The target is a virion structural protein with this sequence: MILRQLGSNQTELSLNNGNSIFFSYETPVAGFDAEDGFFKTETYYSKTTSRHINQYFKHVDENDINVVPDEYIVALVNHDVK

The starting binder is a nanobody (VHH), numbered sequentially along its chain: QLQLVESGGGLVQAGGSLRLSCTASGFTNRMGWFRQGPGKEREFVASIGYLGGNINYADSVKGRFTISRDNAKNTLYLQMNSLKSEDTAVYYCAAIQHHNDISPSSELSYDYWGKGTRVTVSS

Co-folded model of the target and the binder:
């Protein structure tokens, strides 16, 4: 488990199972599922959070990012992070 | 509590086709189909992840059955083609809302179950 500060209020948690979870402030909003690929929340939080998500994916093709409900992300966090 | 309601079962002639549906009352992560034939243990049929990947089929249905889902409708599907009398069973929808490390083909992987829909394949 590796915690990286990617910018102000922008944190990535990288897990041994190959999953990654990106936090805007304290909210998990995006990441990488080793089996399913890149994902981001379908929920609008704020302009700042949207900018953080766009920065996180600046080198990733938008067509490769799955849009998912927050329940998906919460389920991943609860399983992998606890 | 999450509810799963299957539909689409019925009587069909061998060689025919049937499409099963399962509507969930809320968020589901992995979903699957199981079946129980007369006098048999319940067996795995197919499973699918939330994003449409991680698809698994029992060997007995590969190439004939197709699992899919429509997350906008909270609905799981099973398209059954080239039906055989051996496919006669009650078909159960199964789901889990979180992740676990149990094989998707194991009944233990799933916390929620529908009441089933009956499929009878006549010769």
């Amino acid at each position: 488990m590796i915690l990286r500060q990617l910018g102000s209020n922008q944190t990535e948690l990288s897990l041994n199972n190959g999953n990654s979870i990106f936090f805007s402030y304290e909210t998990p909003v995006a990441g990488f599922d080793a089996e399913d690929g890149f994902f981001k929340t379908e929920t609008y939080y704020s302009k700042t959070t949207s900018r953080h998500i766009n920065q996180y994916f600046k080198h990733v093709d938008e067509n490769d990012i799955n849009v998912v409900p927050d329940e998906y992300i919460v389920a991943l966090v609860n399983h992998d992070v606890k | 509590q999450l509810q799963l309601v299957e539909s689409g079962g019925g009587l069909v002639q061998a060689g025919g086709s049937l499409r099963l549906s399962c509507t969930a009352s809320g968020f589901t992560n992995r979903m699957g189909w199981f079946r129980q034939g007369p006098g048999k243990e319940r067996e795995f049929v197919a499973s699918i992840g939330y994003l449409g990947g991680n698809i698994n089929y029992a060997d007995s249905v590969k190439g004939r059955f197709t699992i899919s889902r429509d997350n906008a409708k909270n609905t799981l599907y099973l398209q059954m083609n080239s039906l055989k009398s051996e496919d006669t069973a009650v078909y159960y929808c199964a789901a889990i809302q979180h992740h676990n490390d149990i094989s998707p083909s194991s009944e233990l992987s799933y916390d929620y179950w529908g009441k089933g829909t009956r499929v009878t394949v006549s010769s």

Every structure and effect on binding described here is computed by prediction, and none is measured.

We begin with Y50K, in the binder's CDR2 loop, which is predicted to destabilize the complex severely. Tyr50 rests against the target's Pro69 and Tyr72, whereas the lysine variant cannot be placed reliably. A flexible, charged chain is probably a poor partner for those rings, and the starting sequence remains our working design.

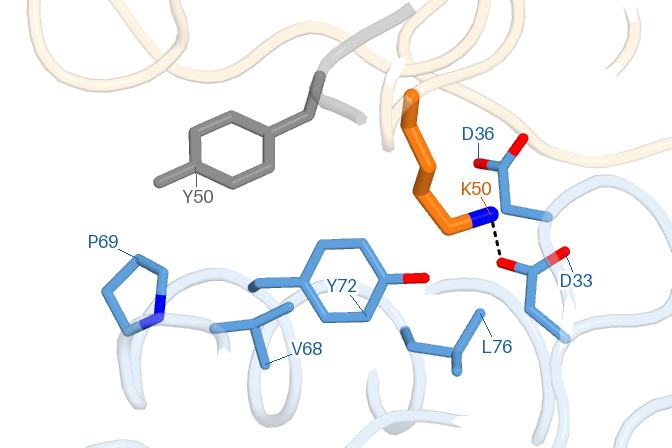
Y50K near the target's Asp36, Pro69 and Tyr72, with the old side chain gray, the new one orange and target residues blue. Only one of the repeated predictions is pictured each time, with dashes for its possible hydrogen bonds; the text goes by what most predictions agree on, which may be fewer bonds.

H99Y, in CDR3, is predicted to impair binding. His99 lies against the target's Ala75 and His79, and with tyrosine the binding arrangement becomes uncertain. The larger ring may fit poorly at this end of the target's helix, so we keep histidine.

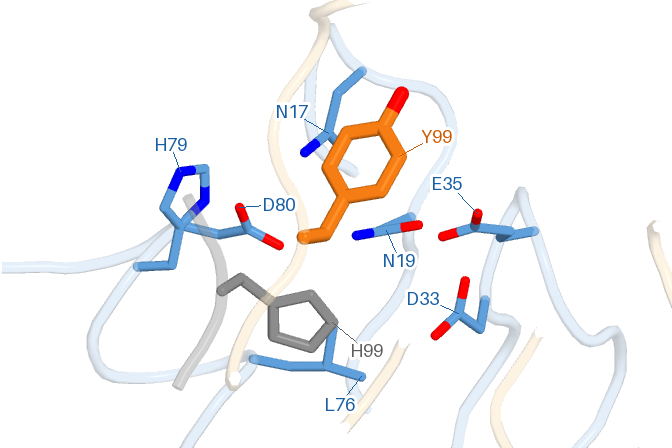
H99Y with the target's Asn17, Leu76, His79 and Asp80.

With L51Y, predicted binding is greatly impaired. The binder's Leu51 touches Asp36, Asn66 and Tyr72 on the target. Tyrosine may be too long and rigid for that space, although there is no trustworthy model of the variant to check this against.

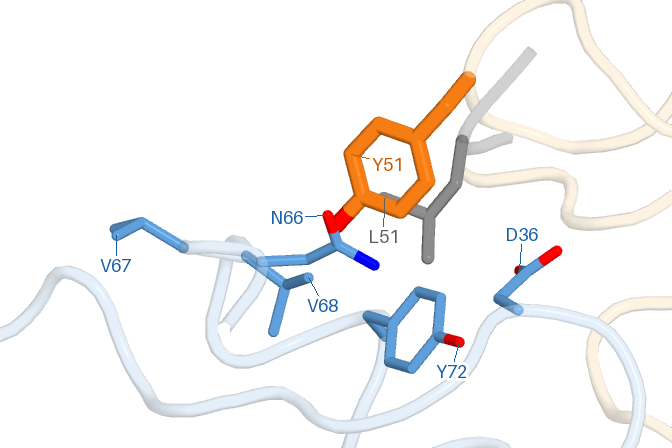
L51Y with the target's Asp36, Asn66, Val68 and Tyr72.

Y50V is predicted to destabilize the complex sharply. The tyrosine ring that meets the target's Pro69 and Tyr72 is gone, and no dependable arrangement emerges. Since valine fares badly, as lysine does, hydrophobic character alone seems insufficient here.

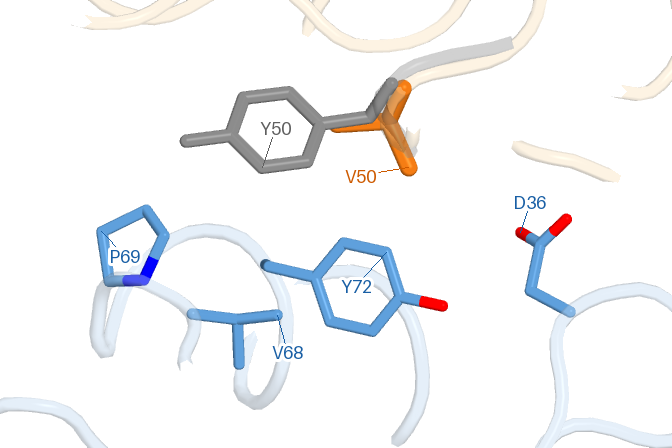
Y50V laid onto the earlier design's pose, with the target's Asp36, Val68, Pro69 and Tyr72.

In CDR1, F27Y is predicted to impair binding. Phe27 sits against the target's Pro69, Glu71 and Tyr72, at the start of the helix. An added hydroxyl could be costly to bury there, but the variant's placement is too uncertain to tell.

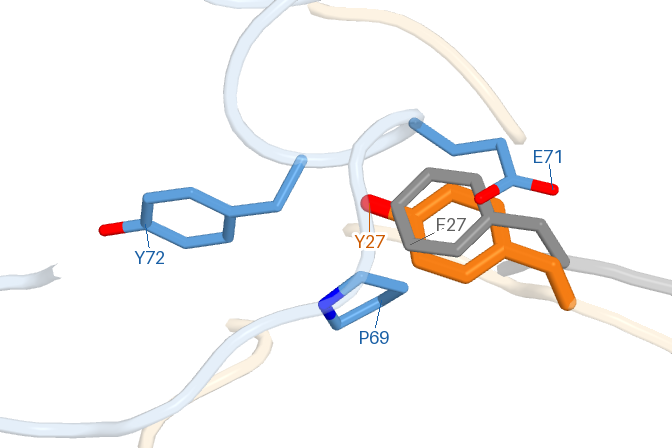
F27Y with the target's Pro69, Glu71 and Tyr72.

G49S is predicted to stabilize the complex greatly, and it enters the working design. Gly49 has no consistent contact, while serine hydrogen-bonds to the target's Asp36. The binder shifts, so that the backbone of its Tyr50 and Leu51 also bonds to Asp36, and its Arg30 forms a salt bridge with the target's Glu35.

In exchange, the binder's Phe27, Leu51 and Asn54 give up interactions with the target's Pro69, Tyr72 and Glu35, respectively. The likely advantage is that a small hydroxyl side chain and neighboring backbone amides can together cradle the Asp36 carboxylate.

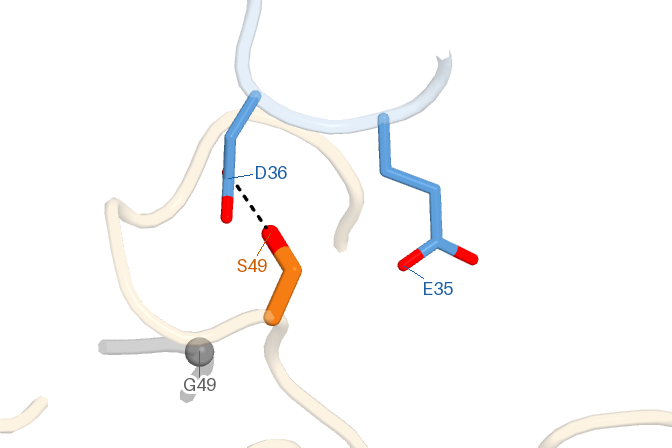
G49S with the target's Glu35 and Asp36.

N29F, back in CDR1, is predicted to improve binding and is carried forward too. Asn29 only grazes the target's Ala75, whereas phenylalanine lies across Tyr72, Ala75 and Leu76. This hydrophobic face of the helix plausibly suits a ring better than a polar amide, enough to outweigh losing the salt bridge from the binder's Arg30.

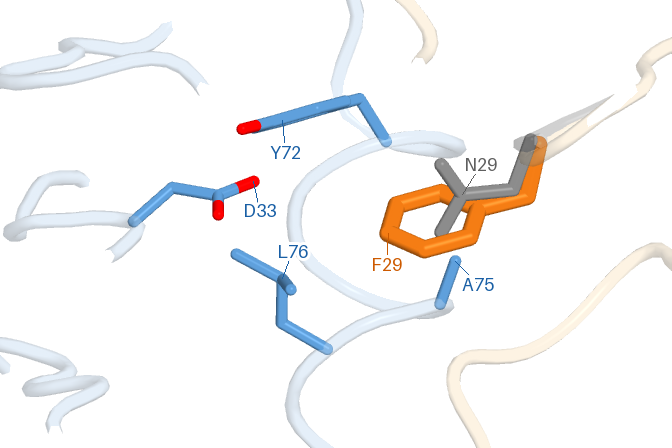
N29F with the target's Tyr72, Ala75 and Leu76.

N54S leaves predicted binding essentially unchanged. Both asparagine and serine lean against the target's Glu35, suggesting that this CDR2 position accepts either small polar side chain. The working design keeps Asn54.

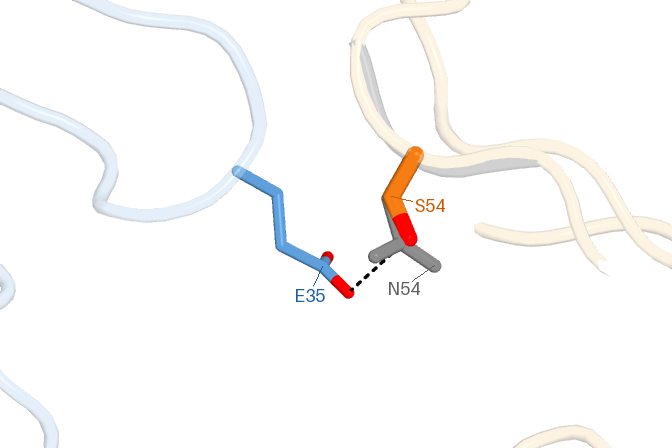
N54S with the target's Glu35.

For R30Y, the prediction is a large destabilization. Arg30 has no persistent target contact at this stage, and tyrosine adds a hydrogen bond to the target's Glu35. The binder's Asn54 and Asn100 gain hydrogen bonds as well. However, its Tyr50 loses the backbone bond to the target's Asp36, and its His99 loses bonds to the target's Asn17 and Ala75. The new bonds apparently fail to repay those losses.

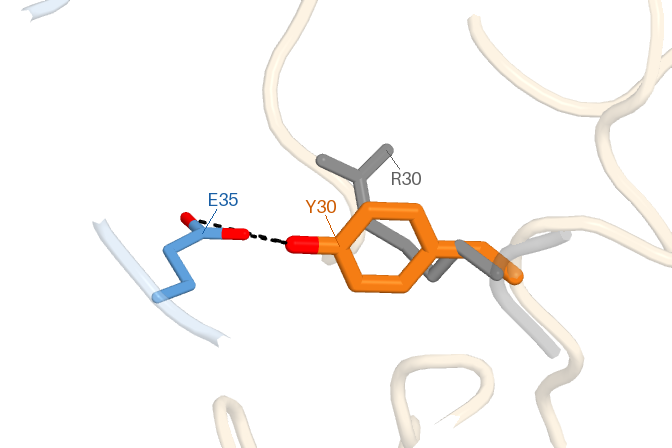
R30Y with the target's Glu35.

F27Y, now tried alongside Ser49 and Phe29, is predicted to impair binding severely. Here Phe27 contacts the target's Glu71, Tyr72 and Ala75. Tyrosine loses Ala75, and the binder's His99 loses its hydrogen bond to the target's Asn17. Both tests of this substitution suggest that the site prefers a ring without a polar tip.

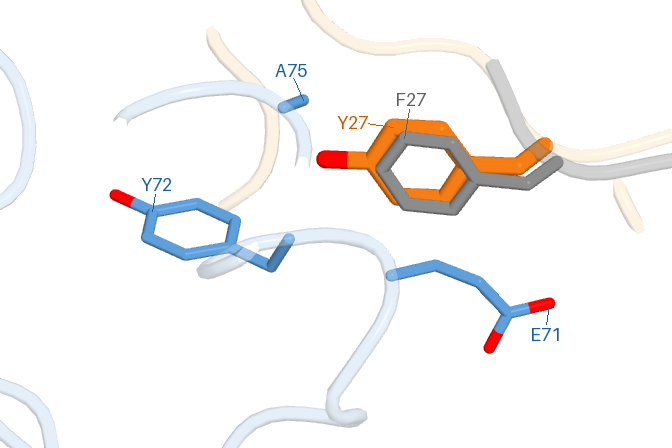
F27Y with the target's Glu71, Tyr72 and Ala75.

S49H is predicted to destabilize the complex substantially. Histidine still touches the target's Asp36, but serine's hydrogen bond to it disappears, along with those from the binder's backbone at Tyr50 and Leu51. Although the binder's Leu51 and Asn54 recover earlier contacts, the bulky ring probably keeps the loop from closing around the carboxylate.

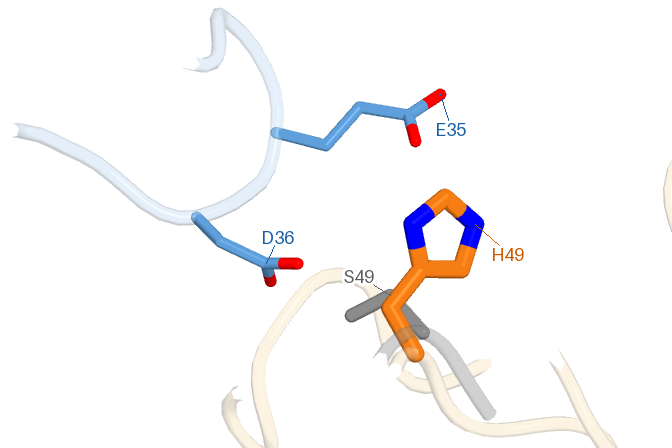
S49H with the target's Glu35 and Asp36.

Y50G brings a steep fall in predicted binding. Glycine retains the backbone hydrogen bond to the target's Asp36 but has no side chain to cover Pro69 and Tyr72. The binder's His99 also loses hydrogen bonds, and gains at its Arg30, Leu51 and Gly52 do not compensate. The ring thus appears to matter independently of the backbone bond.

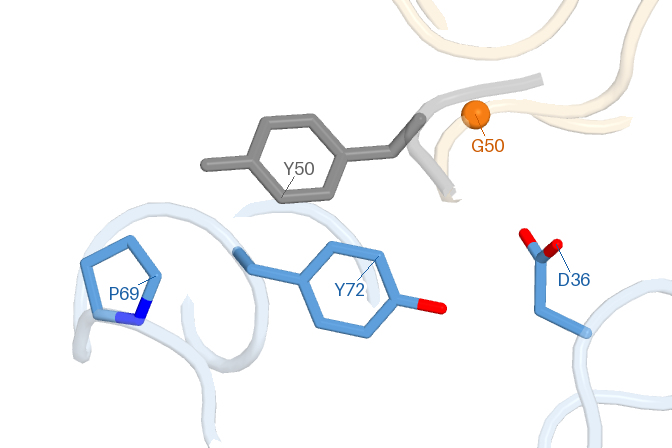
Y50G with the target's Asp36, Pro69 and Tyr72.

H98L, in CDR3, is predicted to stabilize the complex, and it joins the working design. His98 contacts the target's Asn78, while leucine reaches Ala75 and Asp80 as well. The binder's Asn100 settles against the target's Asp80 and Lys82, and the binder's Gly52 gains a backbone bond to the target's Asp36. A nonpolar, branched side chain may seat CDR3 more snugly at the helix end.

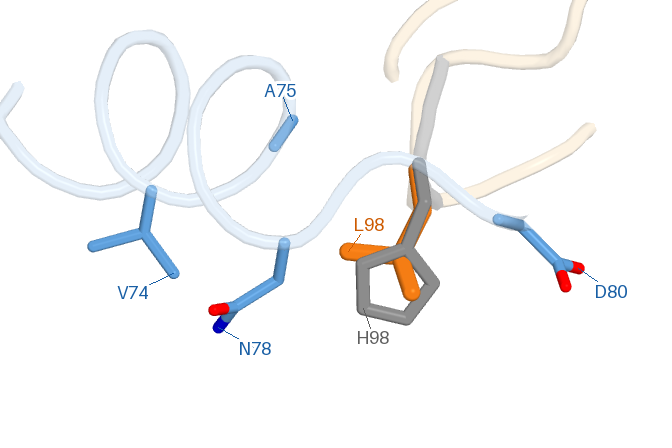
H98L with the target's Ala75, Asn78 and Asp80.

With S49I, the complex is predicted to be far less stable. Isoleucine lacks the hydroxyl that bonds to the target's Asp36, and the variant finds no convincing placement. Taken with glycine and histidine, this suggests that position 49 needs a side chain that is both small and able to donate a hydrogen bond.

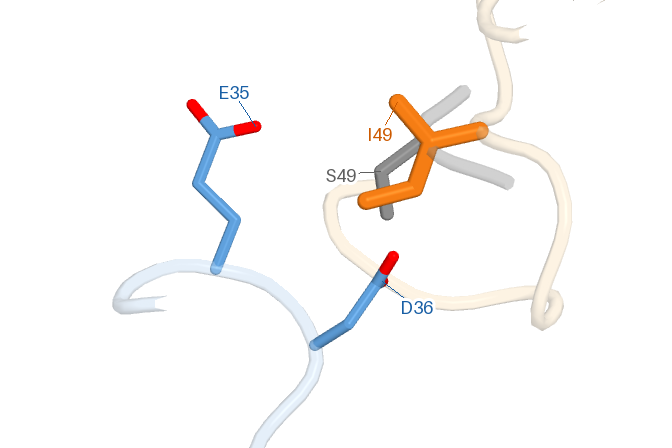
S49I with the target's Glu35 and Asp36.

N100Q is predicted to impair binding heavily. Asn100 fits against the target's Asp80 and Lys82, but glutamine, just one methylene longer, merely brushes His79. The binder's His99 loses its backbone bond with the target's Asp80, and its Ile102 parts from the target's Lys82. The extra length seems to disturb how CDR3 lies along the target's tail.

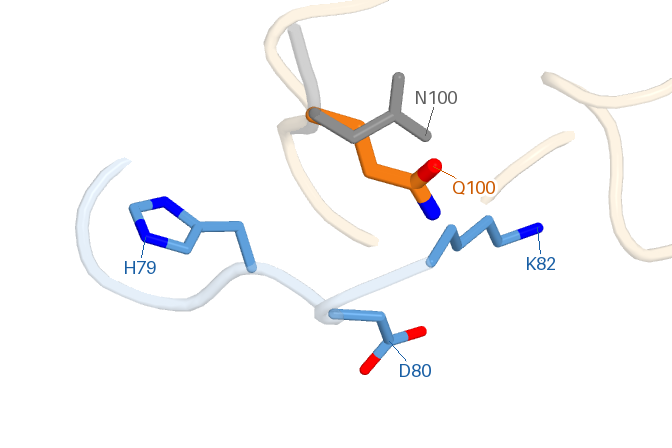
N100Q with the target's His79, Asp80 and Lys82.

Y50L strongly destabilizes the modelled complex. Leucine keeps contact with the target's Tyr72 but loses Pro69 and the backbone bond to Asp36. The binder's Leu98 and His99 also lose contacts with the helix. Lysine, valine, glycine and leucine all fall well short of tyrosine, which points to a need for its broad, flat side chain.

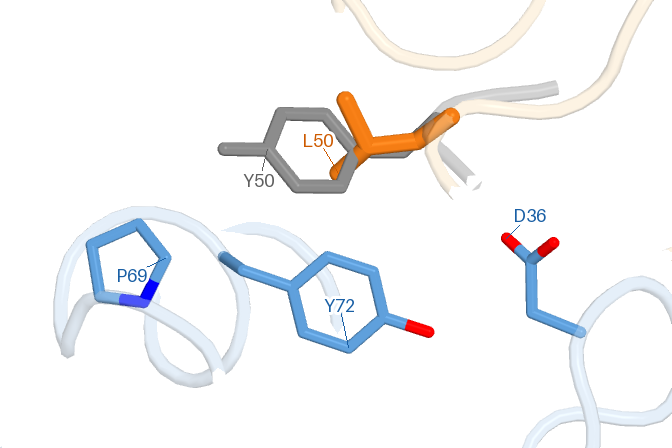
Y50L with the target's Asp36, Pro69 and Tyr72.

G52D is predicted to impair binding by a wide margin. Gly52 bonds through its backbone to the target's Asp36, whereas aspartate makes no lasting contact. The binder's Tyr50 and Leu51 lose their bonds to Asp36 too, although its Asn54 gains one. Charge repulsion, the loss of glycine's flexibility, or both could be rearranging the loop.

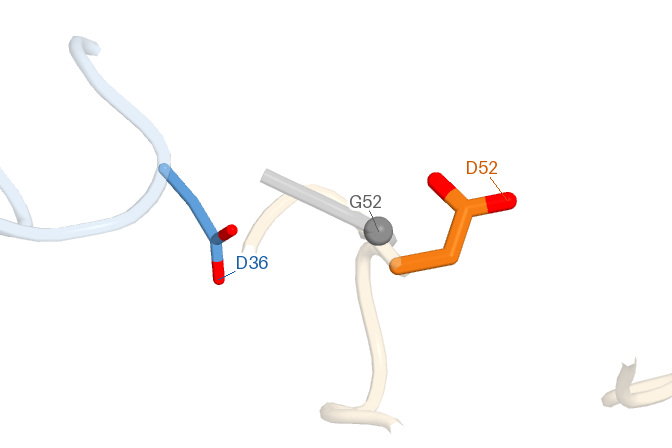
G52D with the target's Asp36.

F29V is predicted to destabilize the complex greatly. Where phenylalanine spans the target's Tyr72, Ala75 and Leu76, valine hardly reaches Ala75. That alanine also loses its contact with the binder's Phe27 and its backbone bond with the binder's His99. Like asparagine, valine is presumably too small to cover this helix face.

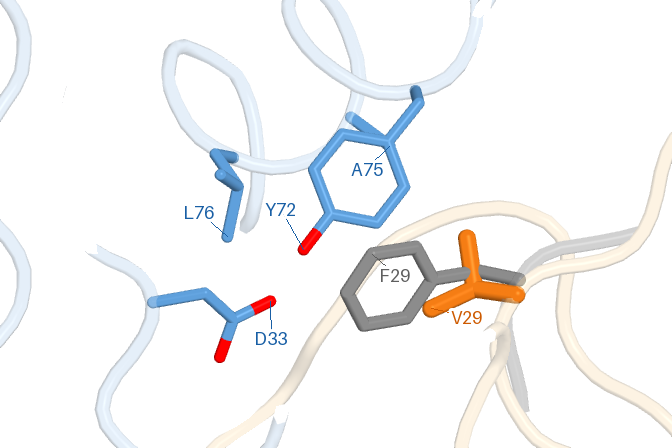
F29V with the target's Tyr72, Ala75 and Leu76.

G53P severely impairs predicted binding. Gly53 makes a backbone hydrogen bond to the target's Asp36, while proline, which has no amide hydrogen, can only rest against it. The neighboring bond from the binder's Gly52 goes too, as do CDR3 contacts with the target's Asp80. A missing donor and a stiffer loop probably both contribute.

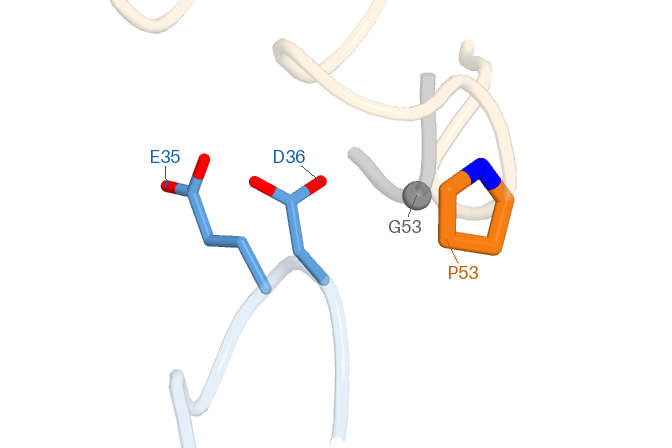
G53P with the target's Glu35 and Asp36.

The best design in the series is G49S+N29F+H98L, which is predicted to bind far better than the start, with a confidently modelled interface.

Its sequence is: QLQLVESGGGLVQAGGSLRLSCTASGFTFRMGWFRQGPGKEREFVASISYLGGNINYADSVKGRFTISRDNAKNTLYLQMNSLKSEDTAVYYCAAIQLHNDISPSSELSYDYWGKGTRVTVSS

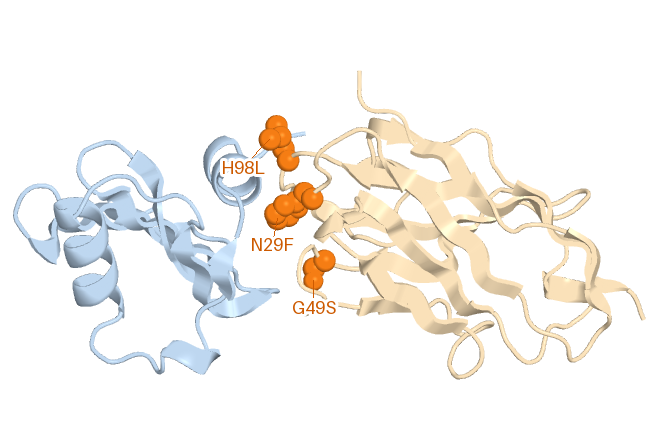
The whole final complex, with the target pale blue, the binder pale orange and the side chains that differ from the start as orange spheres.

So what does this target want from a binder? Around its Asp36, the predictions favor a cradle of hydrogen-bond donors, formed by the binder's Ser49 and the backbone from Tyr50 through Gly53. They favor glycines at binder positions 52 and 53, tyrosine at 50 against the target's Pro69 and Tyr72, and leucine at 51 beside the target's Asn66 and Val68. Binder position 54 accepts asparagine or serine.

Along the target's helix, they favor hydrophobic cover from phenylalanines at binder positions 27 and 29 and leucine at 98. Along the target's tail, from His79 to Lys82, they favor a closely fitted CDR3 that keeps His99 and Asn100. The binder's Asp101, Ile102 and Asp111 also contact that tail, though no variant tests them.

The predictions argue against bulk at binder position 49, a negative charge at 52 and proline at 53. They also disfavor giving up the rings at 29 and 50, lengthening Asn100, or putting tyrosine at 27, 30, 51 or 99. Throughout, a new contact elsewhere appears to be a poor trade for loosening the hold on the target's Asp36 or uncovering its helix.